Designing a nanobody against a Sandaracinus amylolyticus sensor protein

The starting design is a 126-residue nanobody directed at a two-component hybrid sensor and regulator from Sandaracinus amylolyticus. None of these binders has been made or tested, and all structures and binding effects are predictions.

Target sequence: MDVVIVDDHDDTREVAAEVLRLQGFAVRDFARAEDALDAMESEPPRAAIIDLTLGAMSGEDLARKLRSTGTADHVALVAMTGHTSARENEERLWDCVLIKPVDPFDLARTLRDIVAQK

Starting design: QVQLQESGGGLVQAGGSLRLSCAASGNTSGIREMGWYRQAPGKERELVASIFSSGSTEYADSVKGRFTISRDNAKNTVYLQMNSLKPEDTAVYYCAAVADIGGGESGLQVAYMRYWGQGTQVTVSS

Predicted structure:
């Protein structure tokens, strides 16, 4: 399964990518939302895991751009956040919102479940 | 996990009516919203109507006054009554549910999970 990870924290991103690869995922990982956007528009993944705090471009801005082009219709959009959100009814950008910390082994199982439903 | 089963789609003439049903099963206690999306060929999937656990409803402008969403909480089922159907309502209609599902084995917390049905075809002929 082809997945994208977007997280500007290098150690966390690299560990998650390595664990997912060991679990049989084809992983493309990016520190910057702009680079991830270009890659996903060129070759959409099955799922994208996006940290909501990505410097200047927010994870929400990335998700909005993906939804607006229609290429994300077949992509499961998964957000990672450090706090509970009161956003459950506002934008409908995400297929799943996970609360950090996210154990990469639990993430692998969850991604299979999310993609099976999309 | 939540599973969604749509029914009630079909072929209808313009001006006609259809009623869609979506039954939710599985771990339904955390469901906070259920609703309907539609996708016409070559177009993006769009929200049609939603109903929240509070009872509040939301409709796309294109269906206001013609479509009504309702819920039977005892059966975990939502309905979409579609009246005065037009050819532009032709699409695959998808049921969706939103739930918050608490921690997994290692404490993974899911604040939001959207589930989809497989879709039901609605075709409106002129």
């Amino acid at each position: 399964m082809d997945v994208v990870i977007v997280d500007d924290h290098d150690d966390t991103r690299e560990v998650a990518a390595e664990v997912l690869r060991l679990q049989g995922f084809a992983v493309r990982d990016f520190a910057r939302a702009e680079d991830a956007l270009d890659a996903m528009e060129s070759e959409p993944p099955r799922a994208a895991i996006i940290d909501l705090t990505l410097g200047a471009m927010s994870g929400e801005d990335l998700a909005r751009k993906l939804r607006s082009t229609g290429t994300a219709d077949h992509v499961a959009l998964v957000a990672m956040t450090g706090h509970t959100s009161a956003r459950e009814n506002e934008e409908r950008l995400w297929d799943c919102v996970l609360i950090k910390p996210v154990d990469p082994f639990d993430l692998a199982r969850t991604l299979r479940d999310i993609v099976a439903q999309k | 996990q939540v599973q969604l089963q749509e029914s009630g789609g079909g072929l209808v003439q313009a001006g006609g009516s259809l009623r869609l049903s979506c039954a939710a099963s599985g771990n339904t206690s955390g469901i906070r919203e259920m609703g309907w999306y539609r996708q016409a060929p070559g177009k993006e999937r769009e929200l049609v109507a939603s109903i929240f656990s509070s009872g509040s409803t939301e409709y796309a402008d294109s269906v206001k006054g013609r479509f009504t969403i309702s819920r039977d909480n005892a059966k975990n089922t939502v309905y979409l009554q579609m009246n005065s159907l037009k050819p532009e309502d032709t699409a695959v209609y998808y049921c969706a549910a939103v739930a918050d599902i608490g921690g997994g084995e290692s404490g993974l917390q899911v604040a939001y999970m959207r589930y989809w049905g497989q879709g039901t075809q609605v075709t409106v002929s002129s």

Residues are numbered sequentially along each chain, without an antibody numbering scheme. The binder's third hypervariable loop, CDR3, lies along a target strand, pairing backbone to backbone with target Asp95, Val97 and Ile99. Binder Leu108, Val110 and Met113 rest against that strand or the neighbouring helix, while binder Glu33 and Glu58 form salt bridges with target Arg92. Each candidate is compared with the reference, the best design so far, beginning with this one.

1. Problem: How would F52H, in CDR2, change the binder's engagement with the target? Solution: Predicted engagement is about the same. Binder Phe52 only grazes target Arg92, and histidine finds no lasting contact, so there seems to be little at stake here. Phe52 stays.

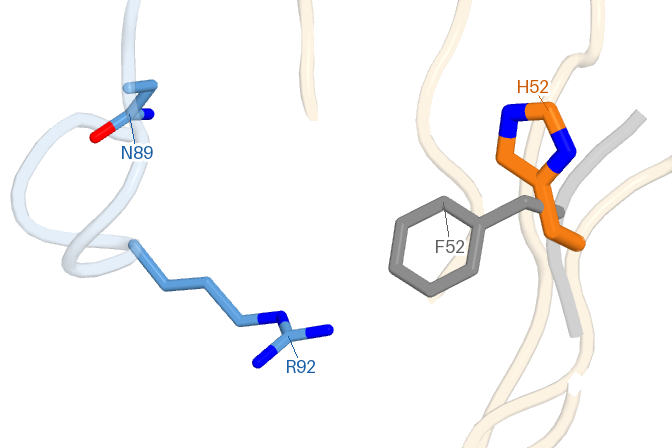
F52H near target Asn89 and Arg92, with the old side chain in gray, the new one in orange and target residues in blue. Each close-up shows one of several predicted models, with close polar atoms joined by dashes; the text goes by what most predictions agree on, which may be fewer bonds.

2. Problem: Is the E58P candidate, altered in CDR2, predicted to be the better binder? Solution: No, it is predicted to be worse. Binder Glu58 pairs with target Arg92, whereas the proline candidate cannot be placed reliably on the target. Proline removes the charge and restricts the backbone, and either could be responsible. Glu58 is retained.

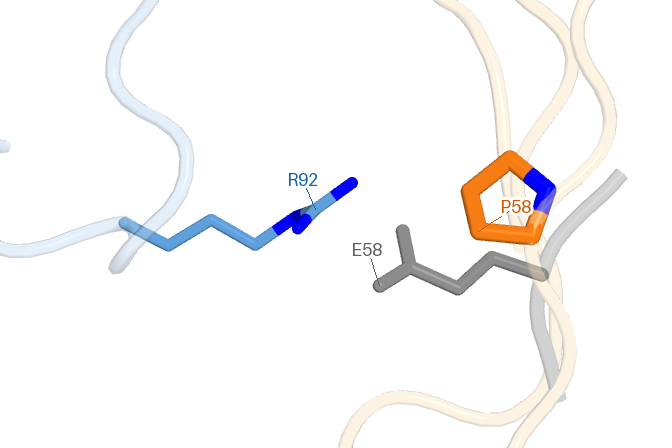
E58P shown with target Arg92.

3. Problem: True or false: relative to the reference, R114L in CDR3 would favor binding. Solution: False; it is predicted to disfavor binding. Although close to the like charge of target Arg67, binder Arg114 lies against target Arg92 and Asp95 and hydrogen-bonds to their backbones. Leucine yields no dependable binding arrangement, so the loss of arginine's polar contacts is only a plausible cause. The reference stands.

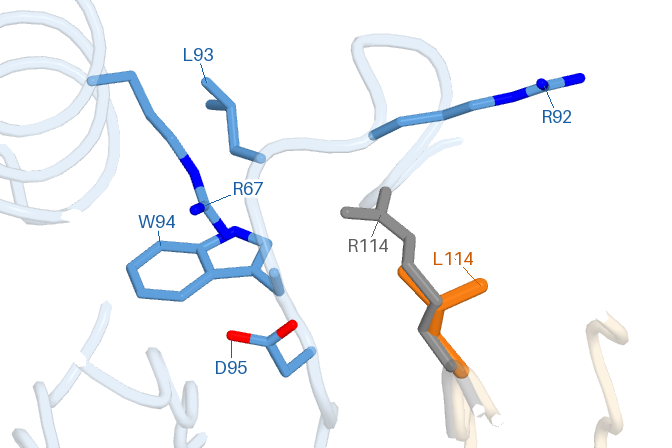
R114L among target Arg67, Arg92, Trp94 and Asp95.

4. Problem: What would G104W, in CDR3, do to engagement? Solution: It strengthens predicted engagement. Neither glycine nor tryptophan touches the target consistently at this stage, so the contacts do not explain the gain. This candidate becomes the reference.

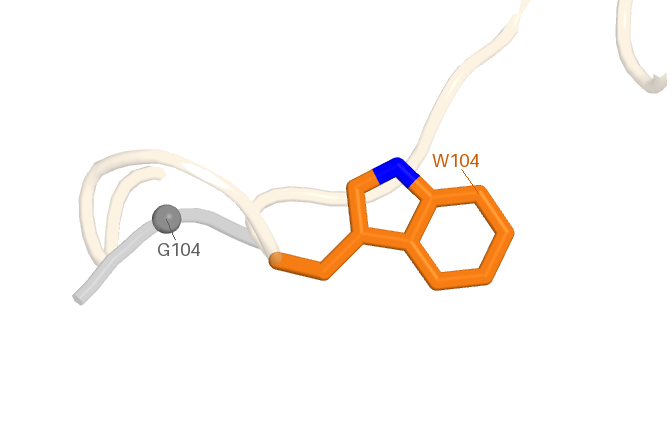
G104W, with no target residue near enough to be drawn.

5. Problem: Is the G107K candidate, altered in CDR3, expected to bind better? Solution: No, it is expected to bind worse. Binder Gly107 brushes target Asp106, but lysine forms no stable contact despite its complementary charge. A hydrogen bond appears between binder Tyr112 and target Asn89 without making up the difference. The loop may need glycine's backbone freedom, and Gly107 stays.

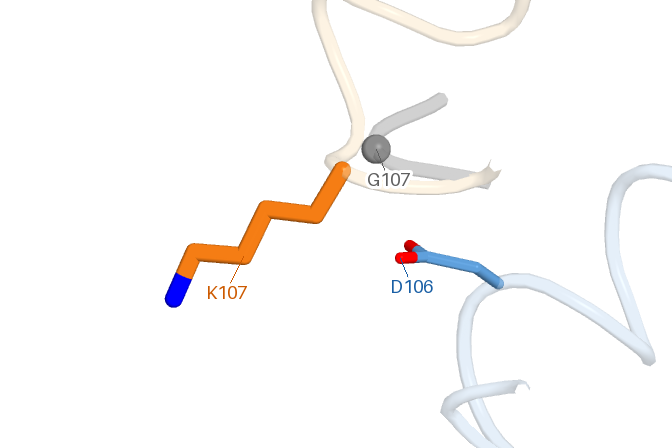
G107K shown with target Asp106.

6. Problem: True or false: with Trp104 now in the reference, R114L would favor binding. Solution: False; predicted binding is far worse. In this reference, binder Arg114 adds a salt bridge with target Asp95 to its earlier contacts. Leucine cannot supply that pairing, which may contribute to the loss, and again the candidate has no reliable placement. Arg114 remains.

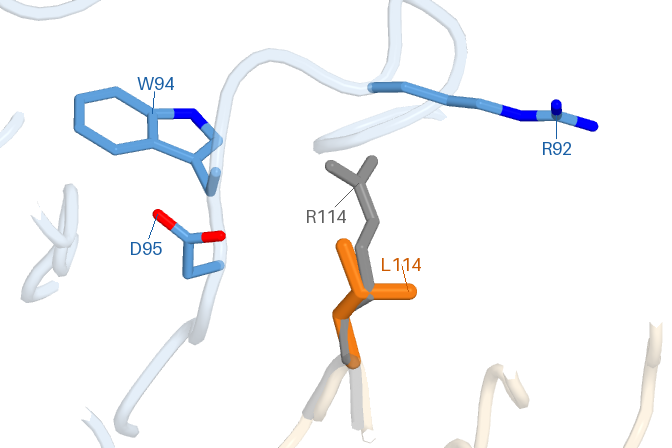
R114L beside target Arg92, Trp94 and Asp95.

7. Problem: How would L108T, in CDR3, change engagement? Solution: It strengthens modelled engagement. Binder Leu108 rests against target Leu98, Val102, Asp106 and Thr110. Threonine still touches target Val102 and Asp106, and adds hydrogen bonds to Asp106 and the Asp103 backbone. Its hydroxyl appears to suit this polar junction of loop and helix. Binder Trp104 also comes to lie against target Asp106 and Arg109, although binder Arg114 loses its bond to the target Arg92 backbone. L108T is carried forward.

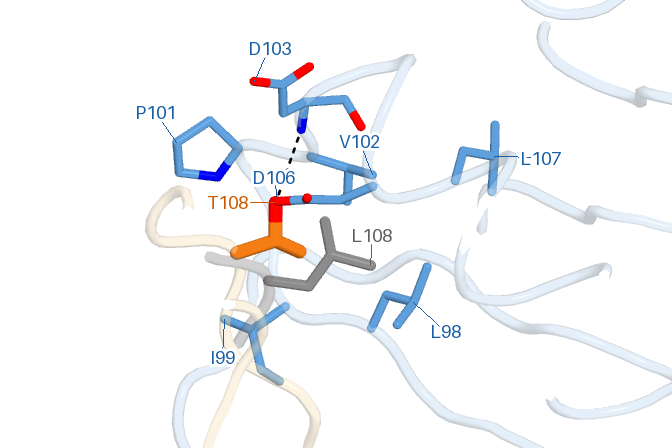
L108T surrounded by target Leu98, Val102, Asp103 and Asp106.

8. Problem: Is the Y112F candidate, altered in CDR3, predicted to be the better binder? Solution: Yes, it is predicted to be better. Like tyrosine, phenylalanine lies against target Trp94 and Val97 and pairs with the Val97 backbone. It gives up a hydrogen bond to the target Trp94 backbone and touches target Asn89 in place of Glu88. The ring thus seems more useful than the hydroxyl, though the source of the gain is unclear. Y112F joins the reference.

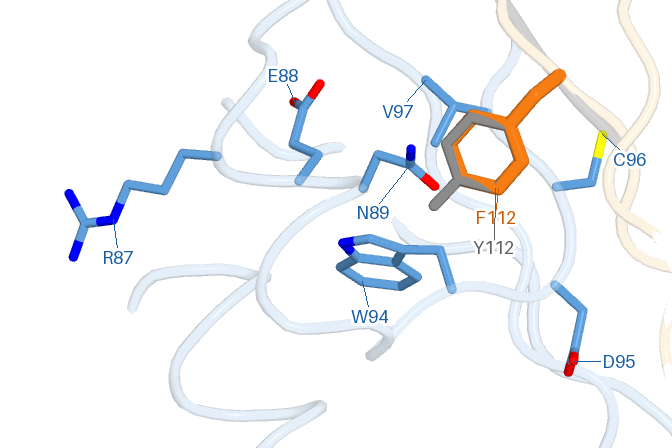
Y112F with target Glu88, Asn89, Trp94 and Val97.

9. Problem: True or false: A111L, in CDR3, would favor binding. Solution: False; computed binding is essentially unaffected. Both residues touch target Val97 and bond to its backbone, while leucine loses alanine's contact with target Ile99. The extra bulk apparently buys nothing, and Ala111 stays.

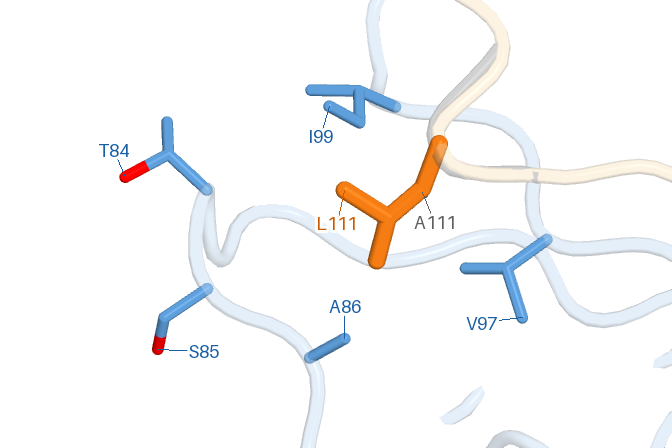
A111L near target Ala86, Val97 and Ile99.

10. Problem: How would F112T, in CDR3, affect engagement? Solution: It greatly weakens predicted engagement. Threonine preserves the backbone bond to target Val97 but loses the ring's packing against target Asn89, Trp94 and Val97. Since tyrosine also covers Trp94 and Val97, a large aromatic surface is probably what this site needs. Phe112 is kept.

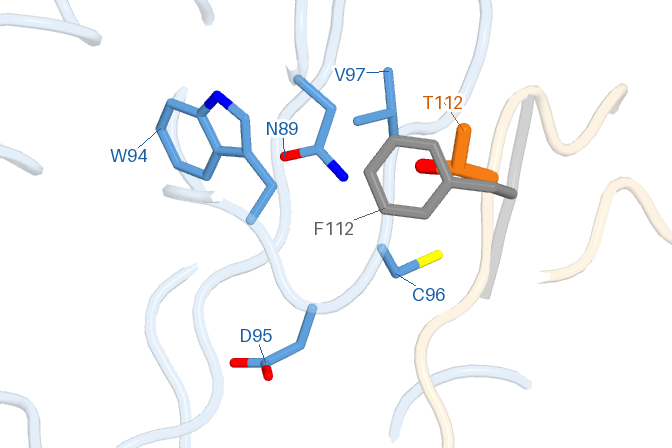
F112T beside target Asn89, Trp94 and Val97.

11. Problem: Is the Q109I candidate, altered in CDR3, expected to outdo the reference? Solution: No, the two are predicted to be comparable. Glutamine and isoleucine both touch target Ile99 and pair with its backbone, suggesting that the main chain does most of the work. Binder Tyr37 loses a hydrogen bond to target Arg92 at no evident cost. Gln109 stays.

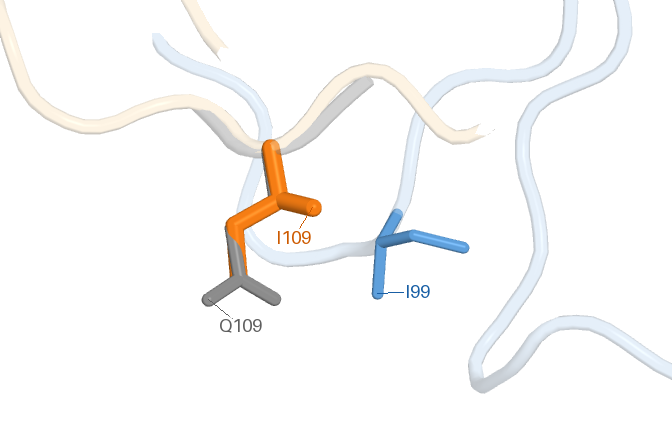
Q109I next to target Ile99.

12. Problem: True or false: W104E, in CDR3, would favor binding. Solution: False; it is expected to disfavor binding. By now binder Trp104 lies along the target helix at Asp106, Arg109, Thr110 and Asp113, hydrogen-bonding to Thr110. Glutamate holds none of these contacts, probably because it lacks the broad ring and brings negative charge toward the aspartates. Trp104 remains.

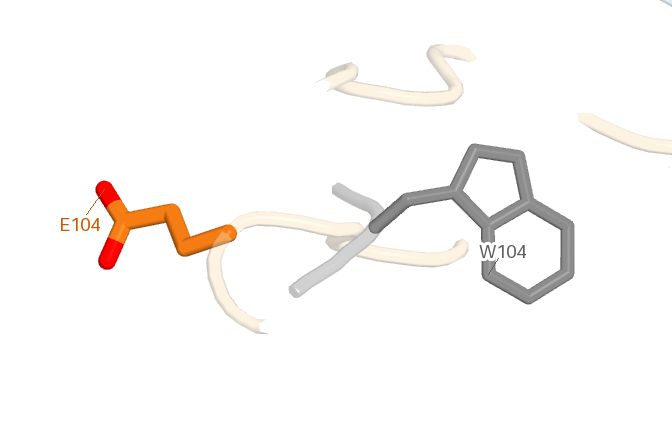
W104E, with the old binder laid onto the new pose and no target residue near enough to be drawn.

13. Problem: What would R114F, in CDR3, do to engagement? Solution: It sharply weakens modelled engagement. Binder Arg114 now bonds to the target Trp94 backbone and rests against target Asp95. Phenylalanine loses both interactions, though it keeps the backbone pairing with Asp95 and reaches target Asn89 and Val97. Together with the leucine candidates, this suggests that hydrophobic bulk cannot replace arginine's polar end. The reference is unchanged.

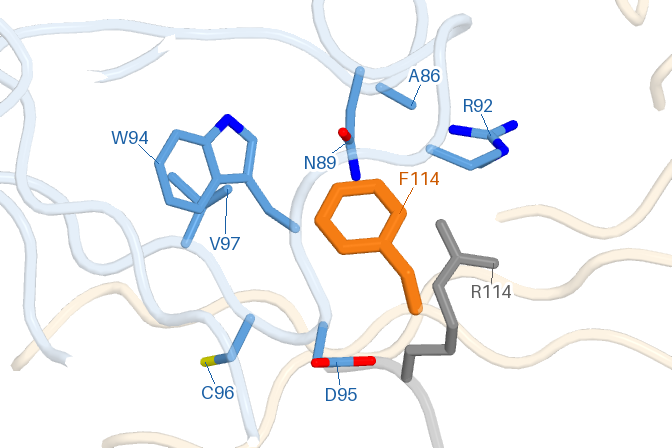
R114F among target Asn89, Arg92, Trp94, Asp95 and Val97.

14. Problem: Is the Y115D candidate, altered in CDR3, predicted to bind better? Solution: No, it is predicted to be far worse. Binder Tyr115 lies against target Asp113 and Gln117 and hydrogen-bonds to Asp113. Aspartate retains only the Gln117 contact, and is probably both too short and repelled by Asp113. Tyr115 stays.

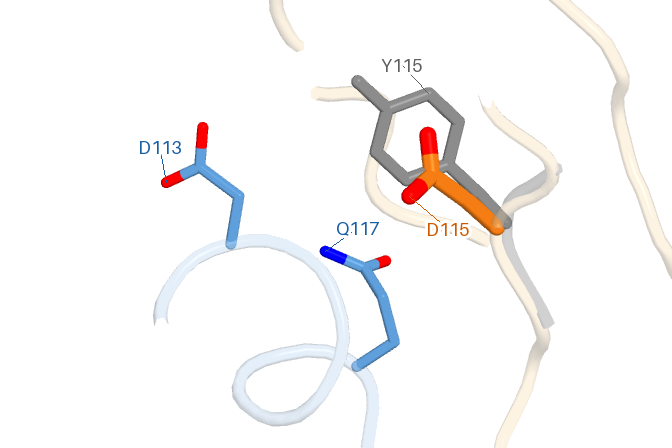
Y115D with target Asp113 and Gln117.

15. Problem: True or false: T108A, in CDR3, would favor binding. Solution: False; predicted binding falls steeply. Binder Thr108 contacts target Leu98, Val102 and Asp106 and hydrogen-bonds to Asp106 and the Asp103 backbone, whereas alanine merely skims Asp106. Threonine's advantage over leucine therefore seems to come from hydrogen bonding and fit, since a still smaller residue fares poorly. Thr108 is retained.

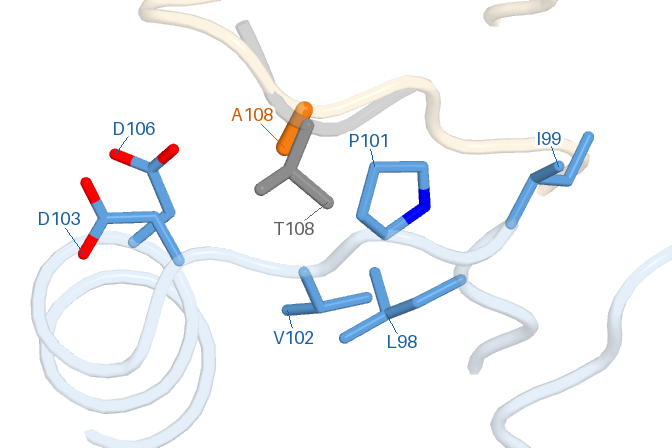
T108A near target Leu98, Val102, Asp103 and Asp106.

16. Problem: How would E33F, in CDR1, change engagement? Solution: It greatly weakens computed engagement. The salt bridge from binder Glu33 to target Arg92 gives way to a ring resting on target Glu91. New packing elsewhere, including binder Phe112 against target Glu90 and Cys96, apparently cannot compensate for the lost charge pair. Glu33 stays.

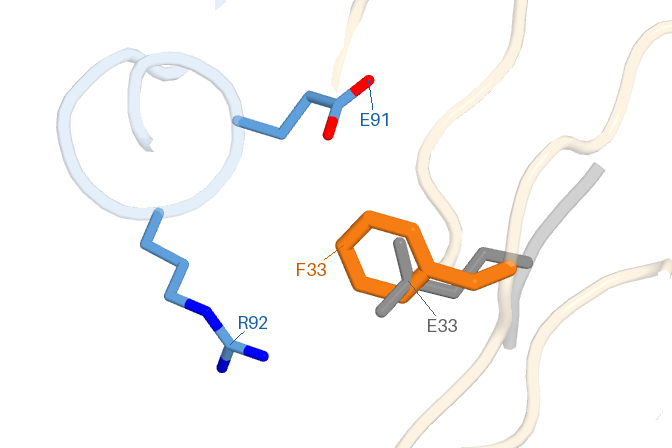
E33F beside target Glu91 and Arg92.

17. Problem: Is the S106N candidate, altered in CDR3, predicted to be the better binder? Solution: Yes, it is predicted to be better. Binder Ser106 hydrogen-bonds to target Asp106. Asparagine keeps that interaction and settles against target Asp103 and Asp106, while the backbones of binder Asn106 and Gly107 also bond to Asp106. The longer amide may help seat the loop around this acidic group. S106N is carried forward.

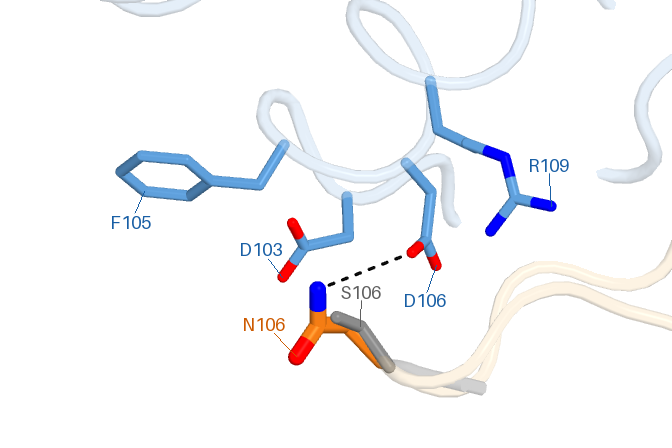
S106N with target Asp103, Phe105, Asp106 and Arg109.

The best design overall combines G104W, S106N, L108T and Y112F. It is predicted to bind far better than the starting design, and its interface is modelled with confidence.

Final design: QVQLQESGGGLVQAGGSLRLSCAASGNTSGIREMGWYRQAPGKERELVASIFSSGSTEYADSVKGRFTISRDNAKNTVYLQMNSLKPEDTAVYYCAAVADIGGWENGTQVAFMRYWGQGTQVTVSS

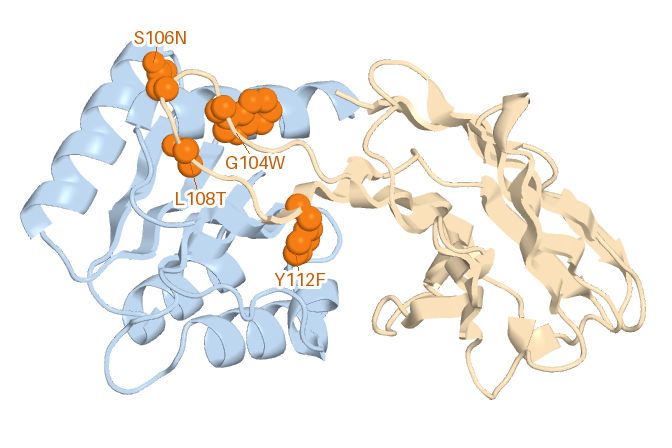
The whole final complex, with the target in pale blue, the binder in pale orange and side chains that differ from the start as orange spheres.

The predictions favor a CDR3 that pairs its backbone with target Asp95, Val97 and Ile99. Along this stretch, the binder does best with an aromatic ring at 112, preferably phenylalanine, arginine at 114 for polar contacts around target Asp95, and tyrosine at 115 against the helix. Around target Asp106, they favor a broad tryptophan at binder position 104, hydrogen-bonding asparagine and threonine at 106 and 108, and glycine at 107. Glutamates at binder positions 33 and 58 complement target Arg92.

The substitutions tried at binder positions 52, 109 and 111 make little predicted difference. The predictions argue against removing the acidic partners of target Arg92, making binder position 114 hydrophobic, placing acids at 104 or 115 or lysine at 107, and stripping the ring from 112 or cutting 108 down to alanine.